Engineer: The target is an ester cyclase from Xanthomonadales: MNADTLIKSYIEAWETRNFALFGEIFAPSVTYWDPLVGEPITLGAMGEYVGQLLGAFPDLRFDVSFTRTGPDFGTFEWIMRGTNRGESPFHLPTHKVLALPGIDLIRVADGKIQSVKAYFDLKDYAEQLGLSSVQAPETAGVATAATA

The starting minibinder is: MSEKYLKTLKEMKALVKAFEKGEISKKEVKEKIIEKVQESGDVELLIPAAKLFKLIDKIEKEKKKKQ

Predicted structure:
């Protein structure tokens, strides 16, 4: 019911692929947004998205370093870690290691999460995975021209 | 939305058409789409890339149903 317990269950659902937890912690009208989805998505689409990201990063985990909560909100800093071994909804596998810092803001009412906004630097995401215009060549056999 | 963004998006959509016609493979079209994102320097093109990836998968699934 409180935001602290909701945050713990939310992180657990991501890390353990326990999508039944979403039905327990989310309001039916919940929305989720992050820079990659572009528009808020609904509960059913969230389950699909989480599954796709866990397929892309089979070793996905979150290091939560700071949590602050009130009666109707929570926020927490995280580092999302994993190796991009599978296809994501946004790109082919890059086989690069991701350590992406970010922060979530959640809104809570009636003991349920009403919205999730995950903020991270999309450029940082793309750079770590070699998807930006200033990337080195492929990870295997990287040419010395990419050393700086 | 910049002119370069829109031009790149048009090129990405044209790649899906080439895939639909059988001119390139599923893996090739996805690789070429990401190359377009990289060449553009606009990481926000990853968002429409996801929509095109879904469309590519749908086209492939429909081909399998017809075999």
């Amino acid at each position: 019911m409180n935001a602290d317990t909701l945050i713990k269950s939310y992180i657990e659902a991501w890390e353990t692929r326990n999508f039944a937890l979403f039905g327990e912690i989310f309001a039916p009208s919940v929305t989720y947004w992050d820079p990659l989805v572009g528009e808020p998505i609904t509960l059913g689409a969230m389950g699909e998205y989480v599954g796709q990201l866990l397929g892309a990063f089979p070793d996905l985990r979150f290091d939560v370093s700071f949590t602050r909560t009130g009666p109707d909100f929570g926020t927490f800093e995280w580092i999302m870690r994993g190796t991009n071994r599978g296809e994501s909804p946004f790109h082919l596998p890059t086989h690069k290691v991701l350590a992406l810092p970010g922060i979530d803001l959640i809104r809570v009412a009636d003991g349920k999460i009403q919205s999730v906004k995950a903020y991270f630097d999309l450029k940082d995401y793309a750079e770590q995975l070699g998807l930006s215009s200033v990337q080195a060549p492929e990870t295997a056999g990287v040419a010395t021209a990419a050393t700086a | 939305m910049s002119e370069k963004y829109l031009k790149t998006l048009k090129e990405m959509k044209a790649l899906v058409k080439a895939f639909e016609k059988g001119e390139i493979s599923k893996k090739e079209v996805k690789e070429k789409i990401i190359e377009k994102v990289q060449e553009s320097g606009d990481v926000e093109l990853l968002i429409p890339a996801a929509k095109l990836f879904k469309l590519i998968d749908k086209i492939e699934k429909e081909k399998k149903k017809k075999q």

Analyst: Every structure and every binding outcome discussed here is a computational prediction, not a measurement.

Engineer: The first candidate combines Lys30Arg, Glu31Lys and Val43Phe. What do the original residues touch?

Analyst: In the binder's second helix, Lys30 forms a salt bridge with target Glu87, and both it and Glu31 rest against target Leu92. Val43, in the third helix, meets target Leu122, Ala126 and Ser132. The candidate ranks far worse than the starting design, with no reliable binding pose. Phenylalanine may be too bulky here, but its effect cannot be separated from the others.

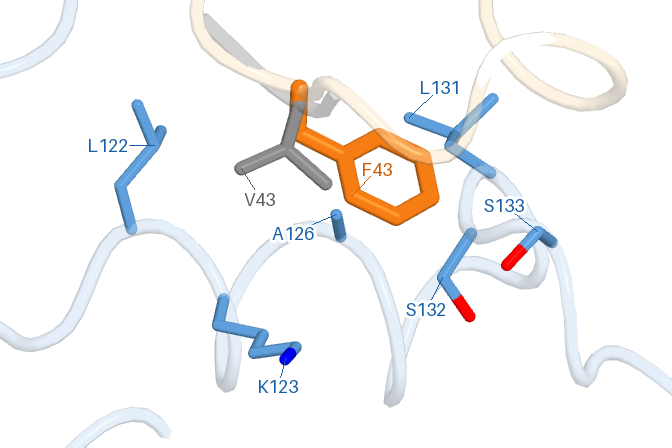
Val43Phe overlaid on the earlier pose near target Leu122, Ala126 and Ser132, with the old side chain gray, the new one orange and target residues blue. Dashes in these pictures mark polar contacts in a single prediction; some don't hold up in repeat predictions, and the text doesn't count them.

Engineer: What about Phe53Leu?

Analyst: Phe53, in the third helix, lies against Glu87, His91 and Leu92 of a target loop. With leucine the design ranks far worse, and the prediction settles on no clear arrangement. Leucine is also hydrophobic, so the ring's broad, flat surface is probably what matters.

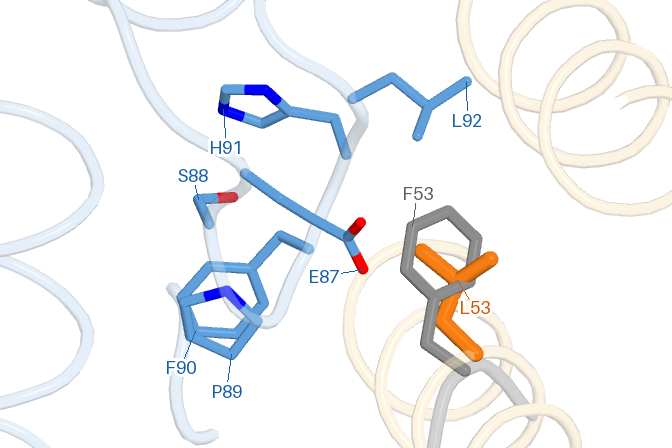
Phe53Leu overlaid on the earlier pose, beside target Glu87, His91 and Leu92.

Engineer: And Val37Ala, in the second helix?

Analyst: Val37 only grazes target Leu131. This candidate ranks far worse and has no dependable pose. So faint a contact does not explain that; valine may instead support the binder's own helix packing.

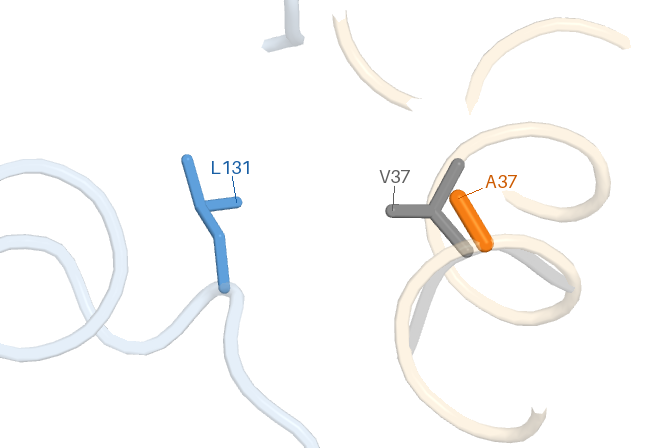
Val37Ala overlaid on the earlier pose, near target Leu131.

Engineer: How does the neighboring Gln38Tyr fare?

Analyst: Gln38 hydrogen-bonds to the backbone of target Gly130 and leans on Leu131. Tyrosine ranks far worse, leaving the binder's placement uncertain. A large, rigid ring may fit poorly against this loop.

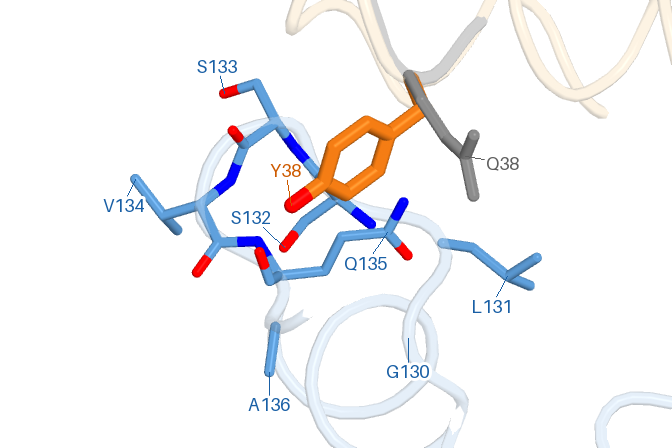
Gln38Tyr overlaid on the earlier pose, beside target Gly130 through Ala136.

Engineer: What does Val43Met do?

Analyst: It replaces the valine facing target Leu122, Ala126 and Ser132, and ranks far worse, without a trustworthy pose. Since this substitution stands alone, it suggests more directly that the site has little room for a longer side chain.

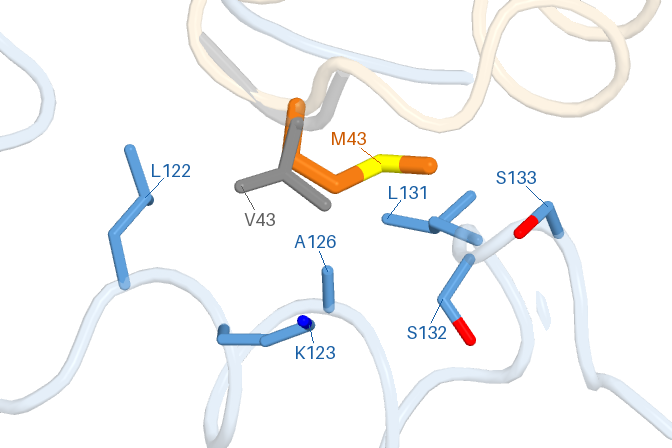
Val43Met overlaid on the earlier pose, near target Leu122, Ala126 and Ser132.

Engineer: What happens with Gln38Lys?

Analyst: The glutamine contacting target Gly130 and Leu131 is exchanged again. This candidate ranks better and replaces the starting design as the incumbent. Lys38 keeps the Leu131 contact but drops the Gly130 hydrogen bond, so that bond appears dispensable. A slender, flexible chain may follow the loop where tyrosine cannot, though the contacts do not explain its advantage over glutamine.

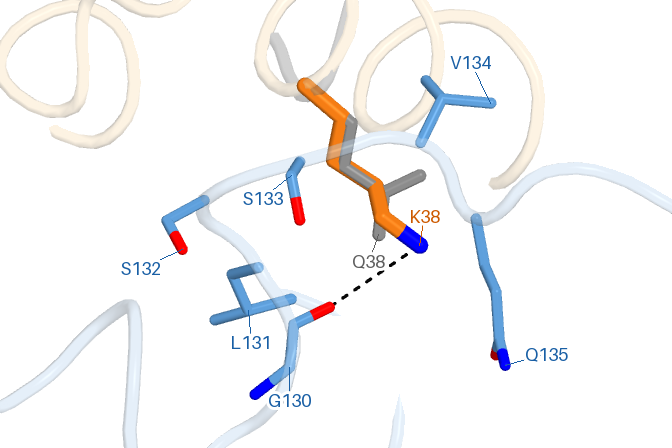
Gln38Lys beside target Gly130, Leu131, Ser132 and Ser133.

Engineer: With Lys38 in place, what about Lys10Ala?

Analyst: Lys10 sits in the first helix and has no lasting contact with the target. The ranking stays about the same, so the incumbent stands. Alanine makes no steady contact either, and presumably leaves the interface undisturbed.

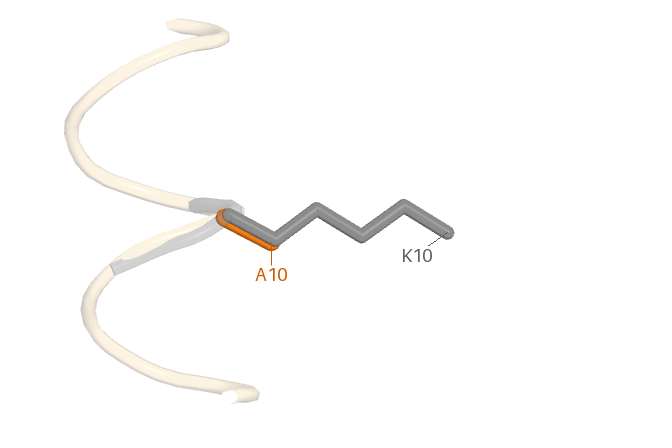
Lys10Ala, with no target residue close enough to draw.

Engineer: How about Ile47Leu?

Analyst: Ile47, in the third helix, nestles against target Leu36 and Gly38. Its isomer ranks far worse. Leu47 retains only Leu36, while binder Leu46 loses its own contact with Leu36 and binder Phe53 loses target Glu87. Branching one carbon farther from the backbone may shift how the helix sits, even with size and hydrophobicity unchanged.

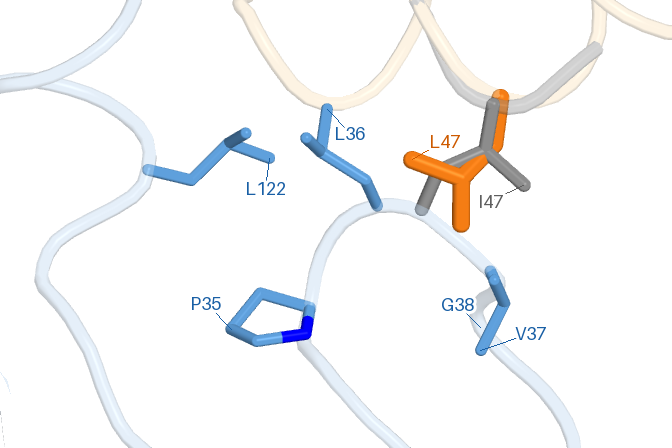
Ile47Leu beside target Pro35, Leu36, Gly38 and Leu122.

Engineer: Take Glu31Arg, Val43Ala and Ala49Val together. Where do they act?

Analyst: In the incumbent, Glu31 rests on target Leu92, Val43 meets Leu122, Lys123 and Ala126, and Ala49 in the third helix just brushes Phe90. The combination ranks far better, and all three substitutions are carried forward. Arg31 only skims Leu92, Ala43 keeps Leu122 and Lys123, and Val49 now packs against Phe90. Binder Lys38 gains a backbone-to-backbone hydrogen bond with target Ser133, and binder Ile47 trades target Gly38 for Leu122.

Engineer: Which substitution is responsible?

Analyst: None is isolated. Plausibly, the smaller residue at 43 lets the helix settle closer, consistent with the methionine and phenylalanine results, while valine at 49 buries more of the target's Phe90.

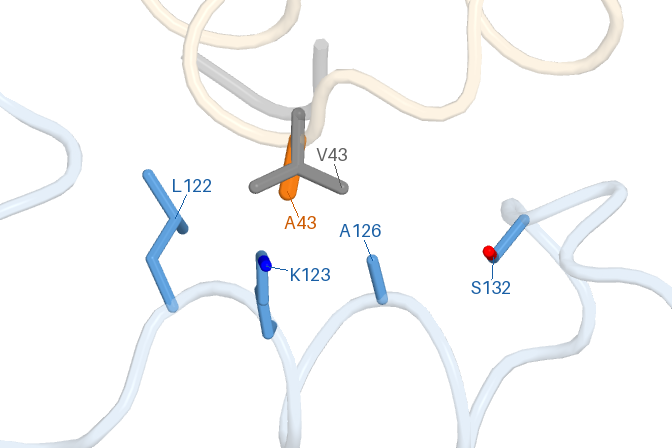
Val43Ala beside target Leu122, Lys123, Ala126 and Ser132.

Engineer: On that incumbent, what does Lys13Glu do?

Analyst: It reverses the charge of a first-helix residue with no steady target contact. The candidate ranks about level and is not adopted. Glu13 also stays clear of the target, which likely explains the indifference. Binder Phe53 loses its contact with target Glu87 at no evident cost.

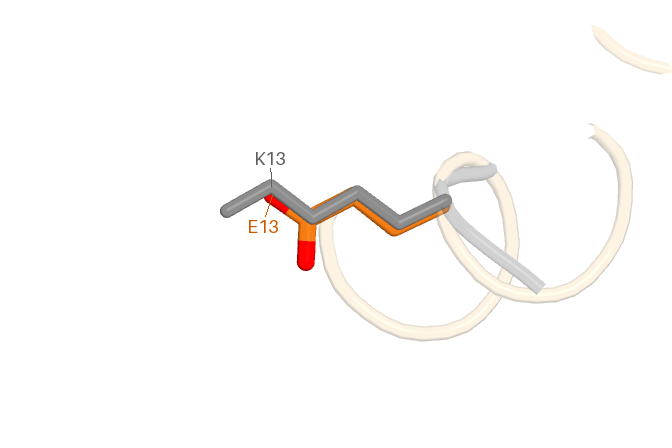
Lys13Glu, with no target residue near enough to show.

Engineer: What about Ile34Met, Ile47Pro and Ala50Gly as a set?

Analyst: Ile34, in the second helix, contacts target His91. Ile47 now lies against Pro35, Leu36 and Leu122. Ala50, in the third helix, packs against Pro89 and Phe90 and shares a backbone hydrogen bond with Pro89. Together they rank about the same as the incumbent, which remains.

Met34 reaches Leu92 as well as His91, Pro47 keeps Leu36 and Leu122, and Gly50 scarcely reaches Pro89 and Phe90. Binder Lys51 gains a salt bridge with target Glu39, while binder Leu46 loses Phe90 and Phe53 loses Glu87. Gains may offset losses, or each may matter little.

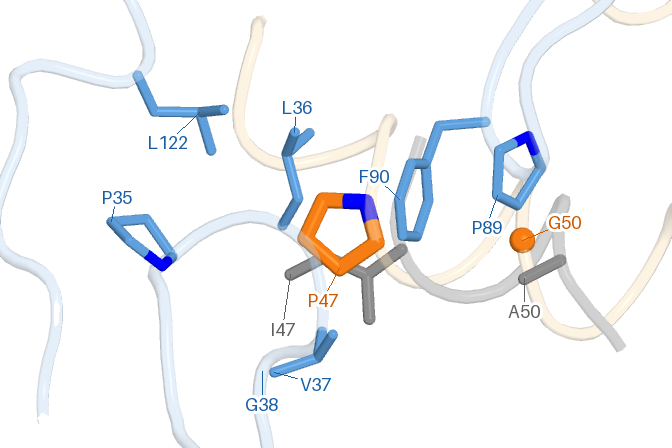
Ile47Pro and Ala50Gly near target Leu36, Pro89, Phe90 and Leu122.

Engineer: And Val29Gly with Ile47Pro and Leu55Glu?

Analyst: Val29 in the second helix and Leu55 in the third have no persistent target contacts; Ile47 touches Pro35, Leu36 and Leu122. There is no real change in rank, and nothing is kept. Gly29 and Glu55 remain off the interface, Pro47 holds Leu36 and Leu122, and binder Leu46 exchanges target Phe90 for Ala126. The hydrophobic contacts seem to rearrange without much predicted penalty.

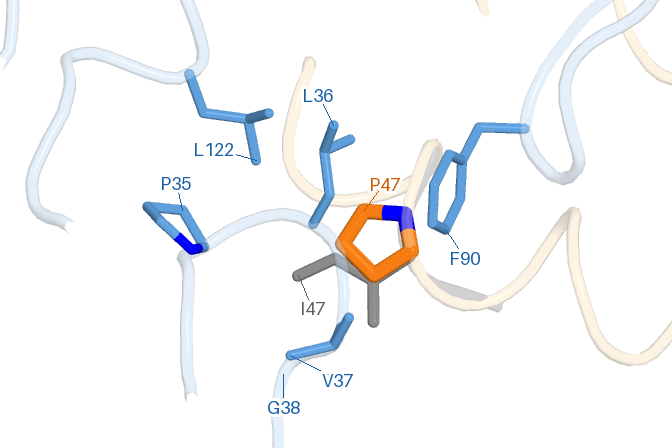
Ile47Pro beside target Pro35, Leu36, Phe90 and Leu122.

Engineer: What does Ala50Gly do alone?

Analyst: It removes the methyl group resting on target Pro89 and Phe90. The result ranks on a par with the incumbent, which stays. Gly50 hardly touches either residue and the backbone hydrogen bond disappears. Binder Leu46 also loses Phe90, and Phe53 loses Glu87 and Leu92. The remaining interface apparently suffices, though the contacts alone do not explain such tolerance.

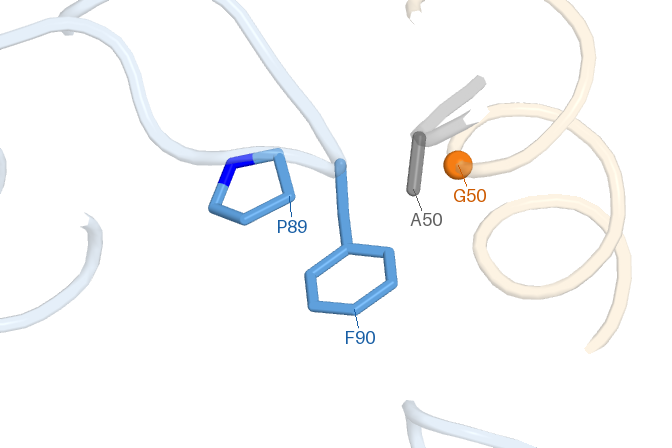
Ala50Gly beside target Pro89 and Phe90.

Engineer: How does Met1Gln compare?

Analyst: Met1 is at the binder's N-terminus, without a stable target contact. Glutamine ranks about the same and is not retained. It forms no steady contact either, so this end probably contributes little to recognition.

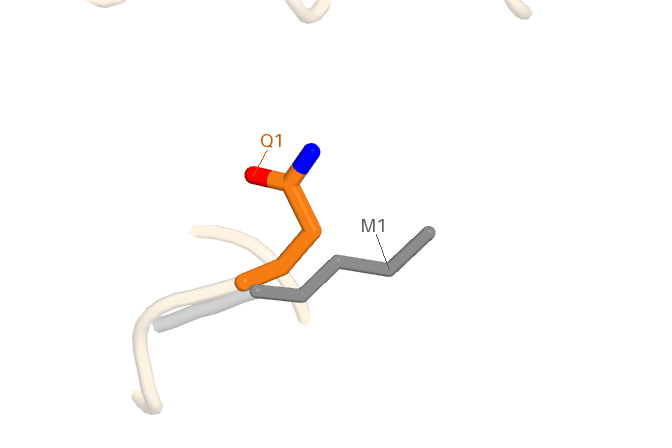
Met1Gln, with no target residue within drawing range.

Engineer: What about Arg31Asn, Leu46Lys and Phe53Leu together?

Analyst: Arg31 lightly touches target Leu92. Leu46, in the third helix, sits among Leu36, Phe90, Tyr125 and Leu131, and Phe53 covers Glu87, His91 and Leu92. This candidate ranks far worse, and no convincing pose emerges. Burying a charged lysine among those largely nonpolar side chains should be costly. However, Phe53Leu alone is enough for a large drop in the starting design, so the lysine cannot be singled out.

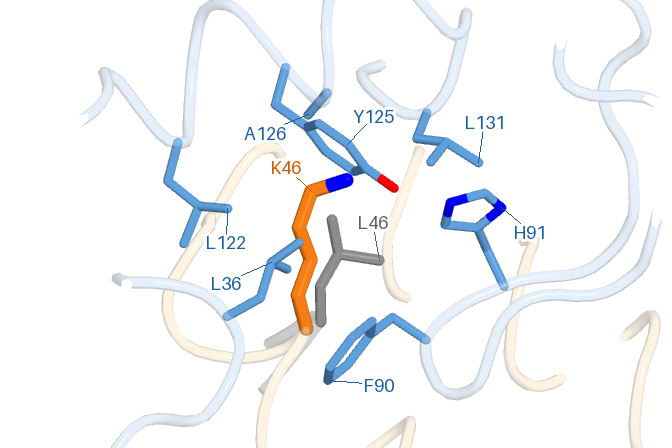
Leu46Lys overlaid on the earlier pose, among target Leu36, Phe90, Tyr125 and Leu131.

Engineer: And Ile47Pro by itself?

Analyst: It replaces the isoleucine against target Pro35, Leu36 and Leu122. The rank is essentially unchanged, and the incumbent keeps its place. Pro47 gives up Pro35 but holds both leucines. Proline often disrupts helices, but may be tolerated this near the start of one. Like isoleucine, it keeps its bulk close to the backbone, which could distinguish both from leucine, although the leucine result comes from an earlier incumbent.

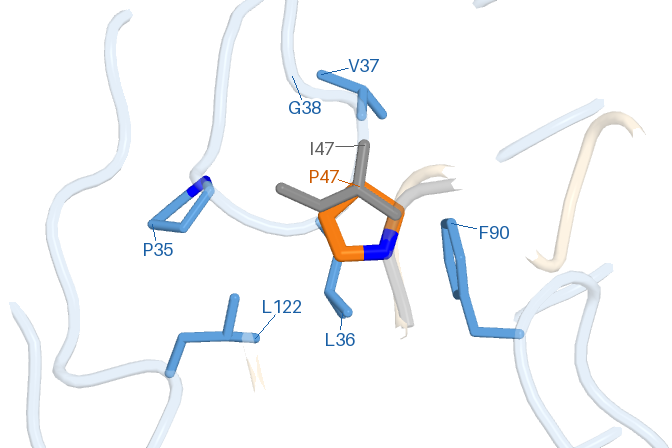
Ile47Pro near target Pro35, Leu36, Gly38 and Leu122.

Engineer: Which design comes out best overall?

Analyst: The one carrying Glu31Arg, Gln38Lys, Val43Ala and Ala49Val, which ranks far better than the start and has a confidently predicted interface. Its sequence is: MSEKYLKTLKEMKALVKAFEKGEISKKEVKRKIIEKVKESGDAELLIPVAKLFKLIDKIEKEKKKKQ

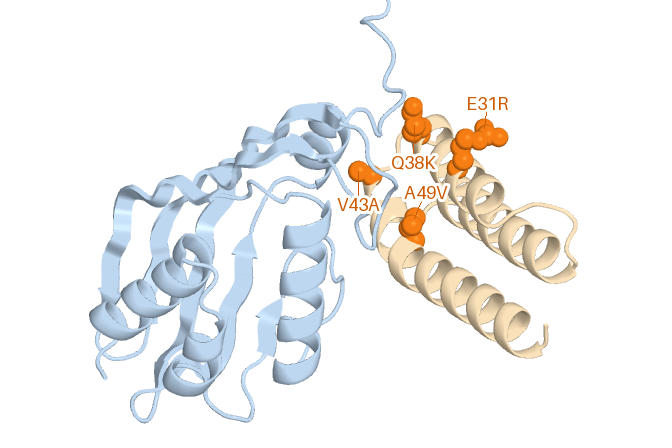
The final complex, with the target pale blue, the binder pale orange and side chains that differ from the start as orange spheres.

Engineer: What does this target want from a binder?

Analyst: The predictions favor a largely hydrophobic face on the third helix. Leu46 sits among target Leu36, Phe90, Tyr125 and Leu131, with Val49 and Ala50 also covering Phe90. Position 43 suits a small residue against target Leu122 and Lys123. Position 47 accepts isoleucine or proline against target Leu36 and Leu122, and position 53 favors an aromatic ring beside target His91 and Leu92.

On the second helix, flexible Lys38 lies along target Leu131 and hydrogen-bonds to the backbone of Ser133. Ile34 meets target His91, and Lys30 pairs with Glu87, though neither is varied alone. Binder Asp57 remains near the like-charged Glu87, with its effect untested.

The predictions argue against larger residues at 43, tyrosine at 38, leucine at 47 or 53, alanine at 37 and, less certainly, a charge at 46. The substitutions at 1, 10 and 13 make little difference. At the interface, predicted binding appears to depend on side-chain shape, and hydrophobicity alone is not enough.